# Designing a minibinder for a dirigent protein

The target is a dirigent protein from Malpighiales.

Target sequence: MTRTSLLLSLAIIFSMDAAHGNIPSAIKVVENRNTWKSLTLFGSHMMADDPLTEGPDPNSKLVGWAQGLYGSASQHDISLIMALSFGFVDGDYSGSSVSVLGRKSAASRVREMPVVGGTRVFRLARGYAVAETYWLNVLIGDAIVHYNVTIVHY

Starting binder: MLSYYEDDNSLYIYARLRPKTGGKSDEERLLHSLPMFAFFAFDFVDKEELEDQAKQLIKLIEKVIEDDGDDDDDDKEDFKKIKDAFKKFLE

Predicted starting complex, target first:
């Protein structure tokens, strides 16, 4: 992750806070259109390789893996693209996957990602996933995210 | 044939996000913590806990600035801007 991506990550944080009526200083620093385009071009990616479990308890059953990336995607505001594959390794869905591709803007409190497809059991799947941060500790880089995934498929 | 049945088509799953960092330097911790704050903090409802973590991030930033020395002045300025933005977030 580059130093430019640190500034972009900060700008994302303070754009989120601007949705509550504050305008963070980092946005003022990067609101220059030429500077903002430069930061977007040097934006960072965070790779996801996360176990999926039935519940939030550490002893909960492993049911799959969420794999993909988060990346910065906008010249005009602070936003992230999320591209994740939910691959299942247990139960009737073992060997099948569901893919989501969504955008999170700092102005939005809703974290929803469309289901753009899937494999095997989930071929031609459509739908949406709603994400909620169940638990977070940024200092150790740890989080638990709850996904409610509604799928329409053959 | 397309079918829809909401109860049969809903999955409730938990993703356990744990960054895989090989390094444990303060700068490496900061580089992973900032995106996580940006991405996950907004819908985390415990505002007192979030503010406490922001205060700890400020201390980590200060330590990274001090440890960076004279190797890269651009990096120091970026970290100072980030620190100031967190201070304003806490006001």
């Amino acid at each position: 992750m580059t130093r430019t991506s640190l500034l972009l990550s900060l700008a994302i944080i303070f754009s989120m806070d601007a949705a509550h009526g504050n305008i963070p200083s980092a946005i003022k620093v990067v609101e220059n259109r030429n500077t903002w385009k430069s930061l977007t071009l040097f934006g960072s990616h965070m790779m996801a390789d996360d176990p999926l479990t039935e519940g939030p308890d550490p002893n909960s059953k492993l049911v799959g893996w969420a794999q993909g990336l988060y990346g910065s995607a906008s010249q005009h505001d602070i936003s992230l693209i999320m591209a994740l594959s939910f691959g299942f390794v247990d139960g009737d869905y073992s060997g099948s996957s569901v893919s989501v591709l969504g955008r999170k803007s700092a102005a939005s409190r809703v974290r929803e990602m469309p289901v753009v497809g899937g494999t095997r059991v989930f071929r031609l799947a459509r739908g949406y996933a709603v994400a909620e941060t169940y638990w977070l500790n940024v200092l150790i880089g740890d989080a638990i995210v709850h996904y409610n995934v509604t799928i329409v498929h053959y | 044939m397309l079918s829809y049945y909401e109860d049969d088509n809903s999955l409730y799953i938990y993703a356990r996000l744990r960054p895989k960092t090989g390094g444990k330097s303060d700068e490496e911790r900061l580089l992973h913590s900032l995106p996580m704050f940006a991405f996950f903090a907004f819908d985390f409802v415990d505002k007192e806990e979030l503010e406490d973590q922001a205060k700890q991030l400020i201390k980590l930033i200060e330590k990274v600035i001090e440890d960076d020395g004279d190797d890269d002045d651009d990096d120091k300025e970026d970290f100072k801007k980030i620190k100031d933005a967190f201070k304003k977030f806490l006001e």

Every structure and binding change described here is a computational prediction, not an experimental observation.

## R16K+P19L

Would you expect R16K+P19L to help this binder engage the target? No, predicted engagement seems unaffected, so the starting design stays. Like R16, the binder's K16 keeps a backbone hydrogen bond from its strand to target P51, and it adds a bond to T53. In the following loop, L19 reaches target M46 and bonds to G141, which proline only grazed. The pose shifts without a net gain.

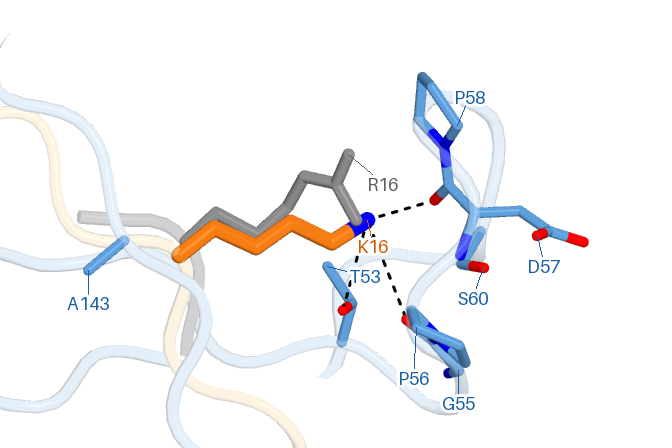
R16K beside target T53, P56 and D57, with the old side chain gray, the new one orange and target residues blue. Only one of the repeated predictions is pictured each time, with dashes for its possible hydrogen bonds; only those that persist from model to model count as bonds in the text.

## L2Y+N9S

If the L2Y+N9S variant were made, would it lose grip on the target? No, its modelled grip stays about the same, and it is set aside. The pose moves, binder position 2 leaves the target's tail at V152 to Y154, and position 9 loses its hydrogen bonds to target I151. These loop contacts appear dispensable.

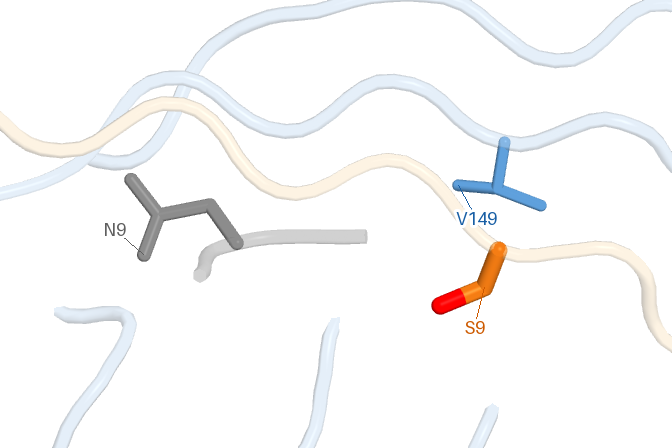
N9S near target V149, with the old binder superimposed on the new pose.

## L31A+F44E

What does L31A+F44E do to the binder's affinity for the target? It is predicted to lower it, so neither substitution is kept. The binder's L31 lay against target M1, and its loop residue F44 against T133 and L136. The variant has no reliable pose. Putting a charge beside target L136 may be costly, but shortening L31 could also contribute.

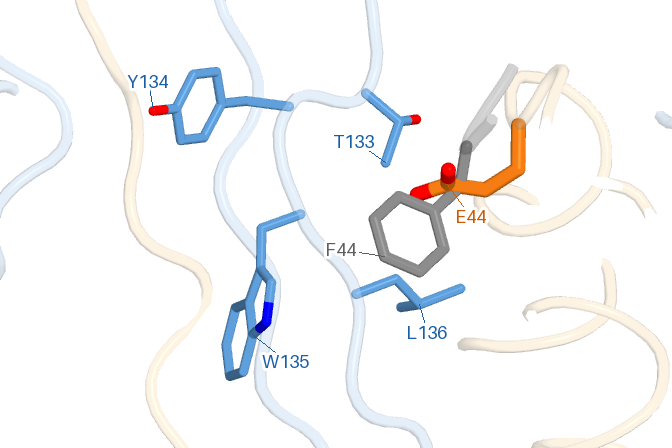
F44E with target T133, Y134, W135 and L136.

## L2I+F39Y

Is L2I+F39Y harmful or helpful to the complex? Harmful, by prediction, and the pair is dropped. No trustworthy pose emerges. The binder's F39, in its first helix, rested on target L80 and M82, where tyrosine's hydroxyl might be hard to accommodate. The earlier tolerance at position 2 points toward F39Y, without isolating it.

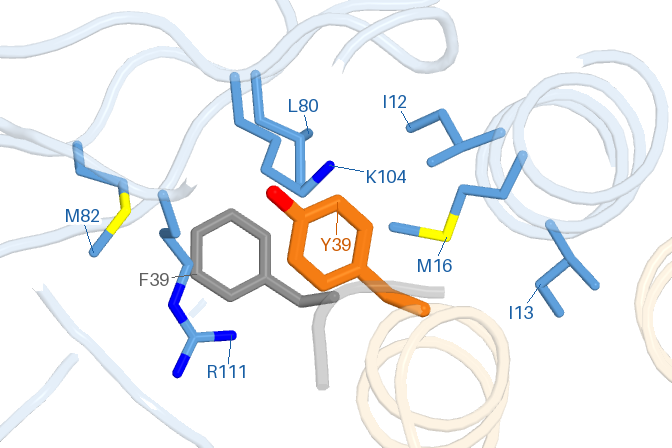
F39Y near target L80, M82 and R111, with the variant overlaid on the earlier design's pose.

## R16N+K88M

Would R16N+K88M be preferred over the best design so far? No, neither is expected to bind better, so nothing changes. The binder's N16 preserves the backbone bond to target P51 and bonds to T53, while position 88 has no lasting contact either way. With arginine, lysine and asparagine all tolerated, position 16 seems to contribute mainly through its backbone.

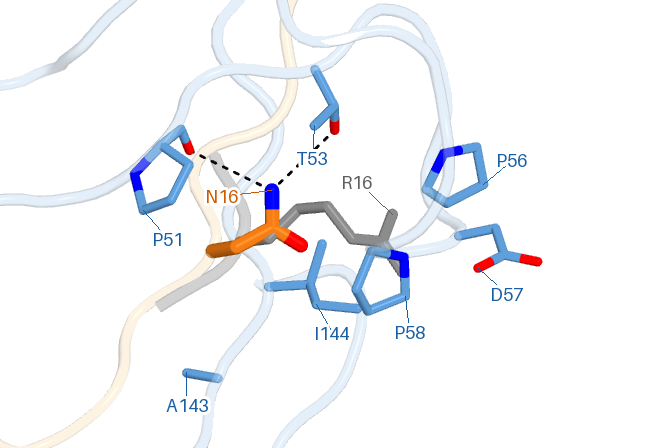
R16N among target P51, T53 and P58.

## Y14F+F39L

Should Y14F+F39L help the binder engage the target? No, computed engagement barely moves, and the pair is left behind. The binder's F14 fits against the same target residues as tyrosine, including P56, Y134 and H146, so the hydroxyl looks unnecessary. Its L39 keeps target L80 and trades M82 for Y70, suggesting that another purely nonpolar side chain can serve there.

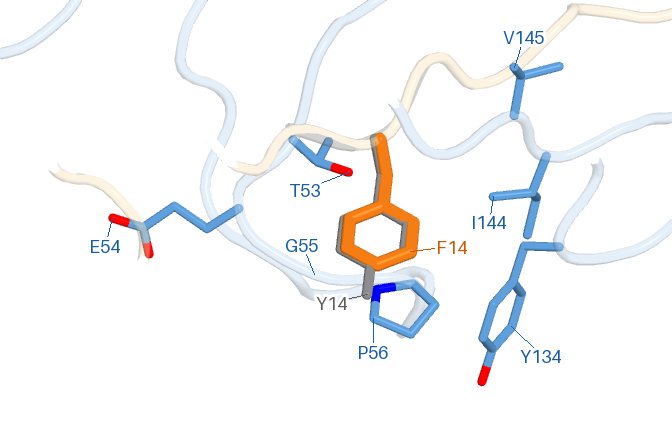
Y14F against target P56, Y134 and I144.

## R18K+E27D

Would the R18K+E27D variant lose its grip? No, the predicted grip holds, and the starting design remains the reference. Both substitutions preserve charge. Binder loop position 18 only brushes target G141 and D142 before and after, and helix position 27 has no stable contact, so there is little to disturb.

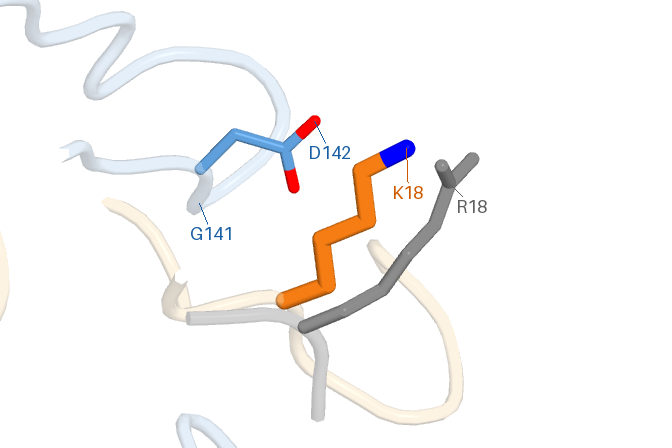
R18K near target G141 and D142.

## E27N+F40G

What does E27N+F40G do to affinity? It lowers the predicted affinity, and the variant, which has no dependable pose, is discarded. The binder's E27 had no lasting contact, but F40 sat against target R111, L136 and V145. Glycine removes that ring and tends to destabilize helices, making F40G the likelier cause.

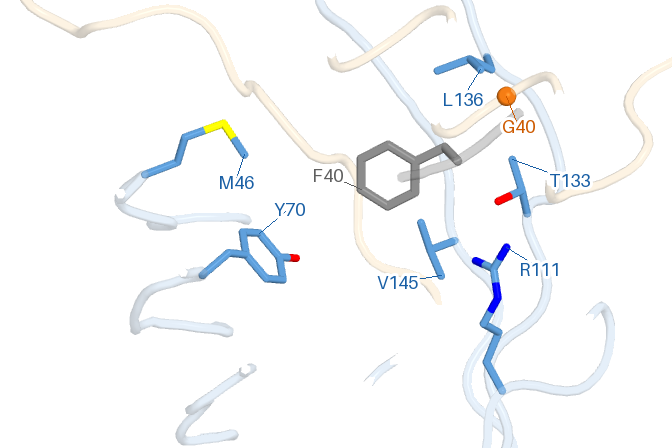
F40G with target R111, T133, L136 and V145.

## L34T+M36V

Is L34T+M36V harmful or helpful? Very harmful in the prediction, so it is not kept. The binder's M36 lay along target V138, G141 and D142, while L34 only skimmed S9. The variant cannot be placed with confidence. Both replacements branch at the beta carbon, which helices disfavor, and valine lacks methionine's reach; either effect could matter.

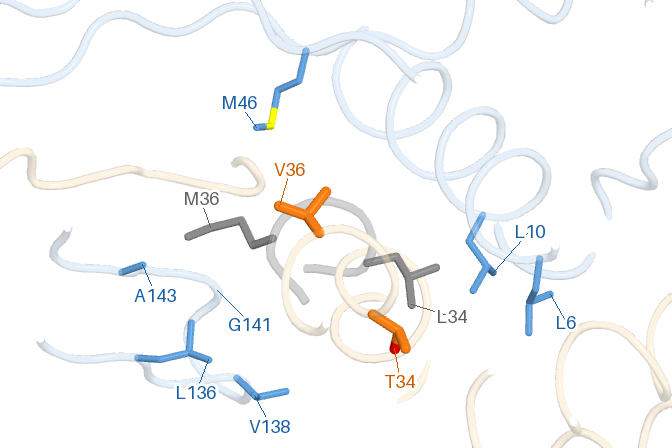
M36V and L34T with target L6, L10, V138 and G141.

## F42M+D75N

Would F42M+D75N be preferred over the best design so far? No, they are predicted to bind about equally, and the reference stands. Binder loop position 42 exchanges target M16 and A19 for A106, and position 75 makes no sustained contact. The aromatic ring at 42 appears replaceable.

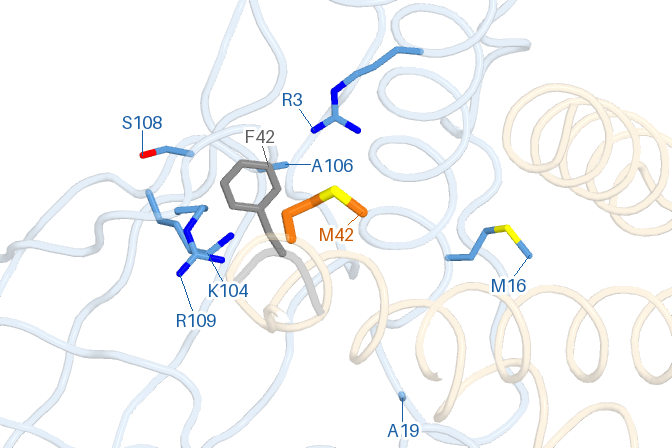
F42M near target M16, A19 and A106.

## I13F+V45P

Would you expect I13F+V45P to help engagement? Yes, it is predicted to help, and this becomes the best design so far. On the binder's strand, F13 keeps isoleucine's contacts with target L52, F86 and Y147 and extends to F88 and V149. The larger ring plausibly fills this hydrophobic patch more completely. The binder's P45 only grazes target T133, though it might stiffen its loop, so the credit cannot be divided.

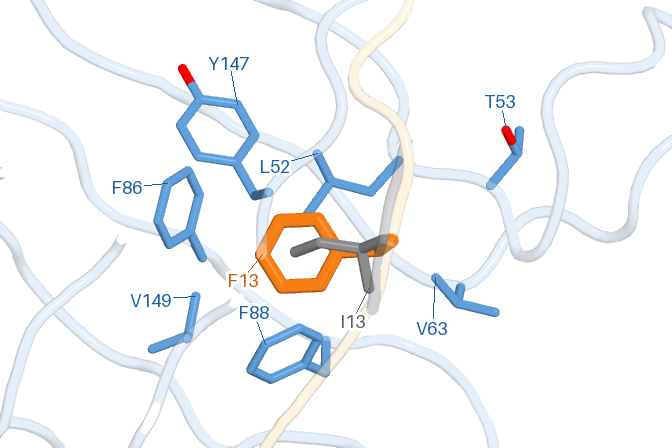
I13F among target L52, F86, F88, Y147 and V149.

## A15V+L17I

If the A15V+L17I variant were made, would it lose grip? No, its modelled grip tightens, and both substitutions join the best design so far. The binder's A15 touched target Y147; valine also reaches L52 and A66. Its I17 keeps the backbone bond and packing with target A143. Added nonpolar contact may explain the gain, as may the preference of beta-branched residues for strands.

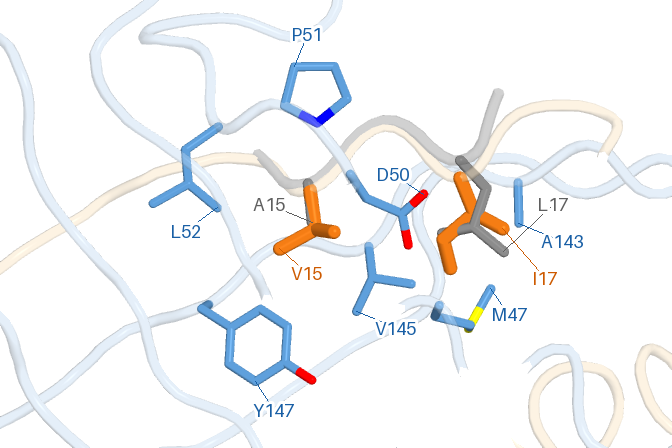
A15V and L17I with target D50, L52, A143, V145 and Y147.

## F40E+A85Y

What does F40E+A85Y do to affinity? It sharply lowers the predicted affinity, so the previous design stays. The binder's E40 forms a salt bridge with target R111 and a hydrogen bond to T133, but loses the ring's packing against Y70 and L136, and the pose shifts. Binder position 85 makes no regular contact either way. Together with the glycine result, this suggests that position 40 needs hydrophobic bulk, which a salt bridge does not replace.

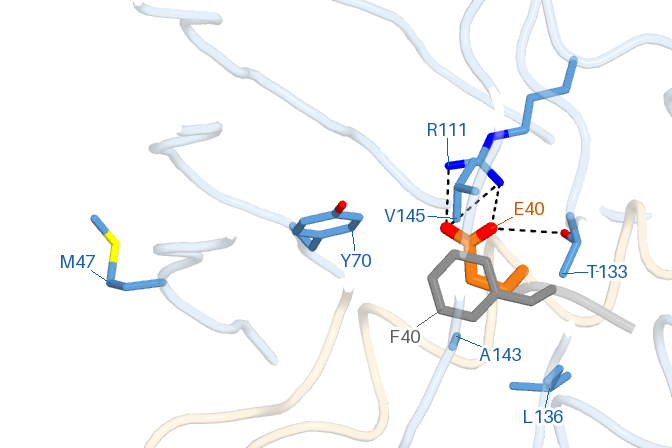
F40E with target Y70, R111, T133, L136 and V145.

## H32Q+E49L

Is H32Q+E49L harmful or helpful? Helpful, according to the prediction, and it becomes the best design so far. Binder position 32 has no persistent contact before or after. In the second helix, E49 had none either, but L49 settles against target W135. Leucine suits that aromatic surface and is the more apparent explanation, although it is not tested alone.

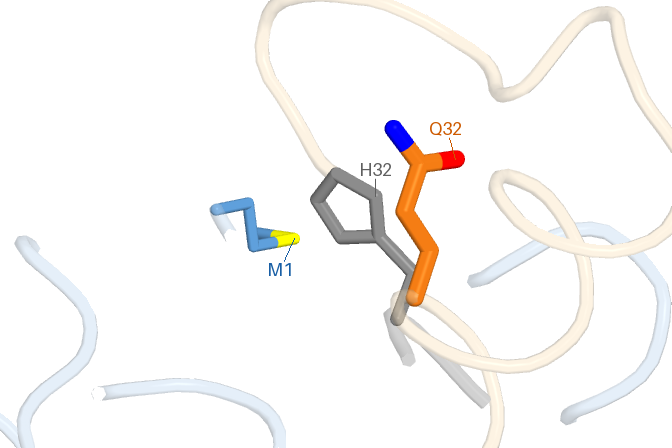
H32Q near target M1, with the old binder superimposed on the new pose.

## S33A+K88E

Would S33A+K88E be preferred over the best design so far? No, neither has a predicted advantage, and the pair is not adopted. The binder's A33 still touches target V138 but loses serine's hydrogen bond to its backbone, while E88 gives up a glancing contact with target H20. Neither interaction looks essential.

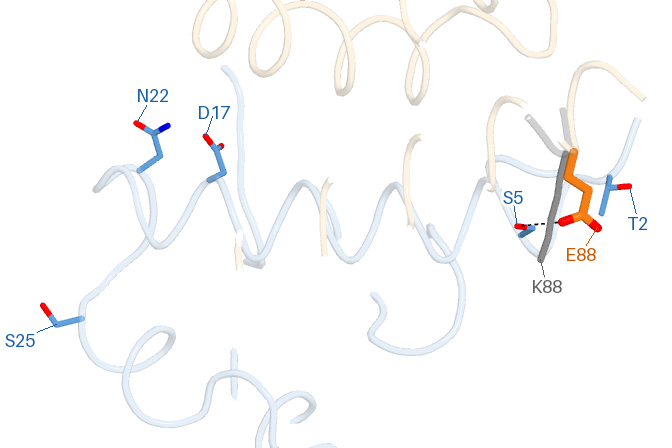
K88E with target T2, S5, D17, N22 and S25.

## The final design

The best design overall carries I13F+V45P, A15V+L17I and H32Q+E49L, and is predicted to bind far better than the starting binder.

Final binder: MLSYYEDDNSLYFYVRIRPKTGGKSDEERLLQSLPMFAFFAFDFPDKELLEDQAKQLIKLIEKVIEDDGDDDDDDKEDFKKIKDAFKKFLE

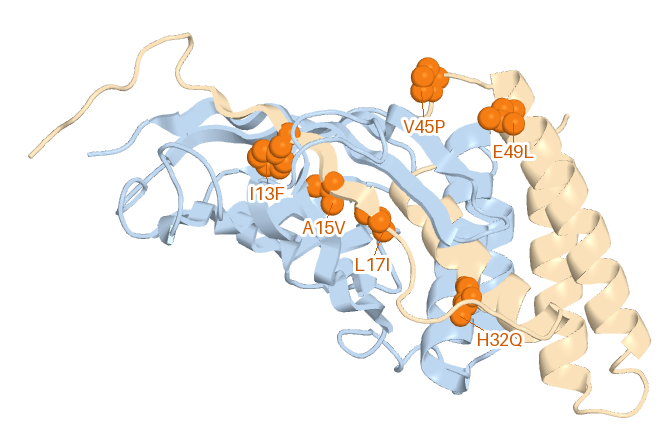
The final complex, with the target pale blue, the binder pale orange and the side chains that differ from the start as orange spheres.

## What this target wants

The predictions favor a binder strand, positions 11 to 17, whose backbone pairs with target A143 to V149 on one side and P51 and T53 on the other. Along it, they favor nonpolar side chains: L11, an aromatic at 13 reaching target F86 and F88, a ring at 14, and beta-branched residues at 15 and 17. Position 16 accepts varied polar residues.

Beyond the strand, they favor hydrophobic coverage: the binder's M36 beside target V138, phenylalanine or leucine at 39 against L80, F40 against Y70 and L136, F44 against L136, and leucine at 49 against W135. Binder positions 18, 33, 42 and 88 look tolerant.

The predictions argue against glycine or glutamate at binder position 40 and, less certainly, against glutamate at 44, tyrosine at 39, and beta-branched residues at 34 and 36 together. Because every substitution comes paired with another, each single-position preference remains an inference.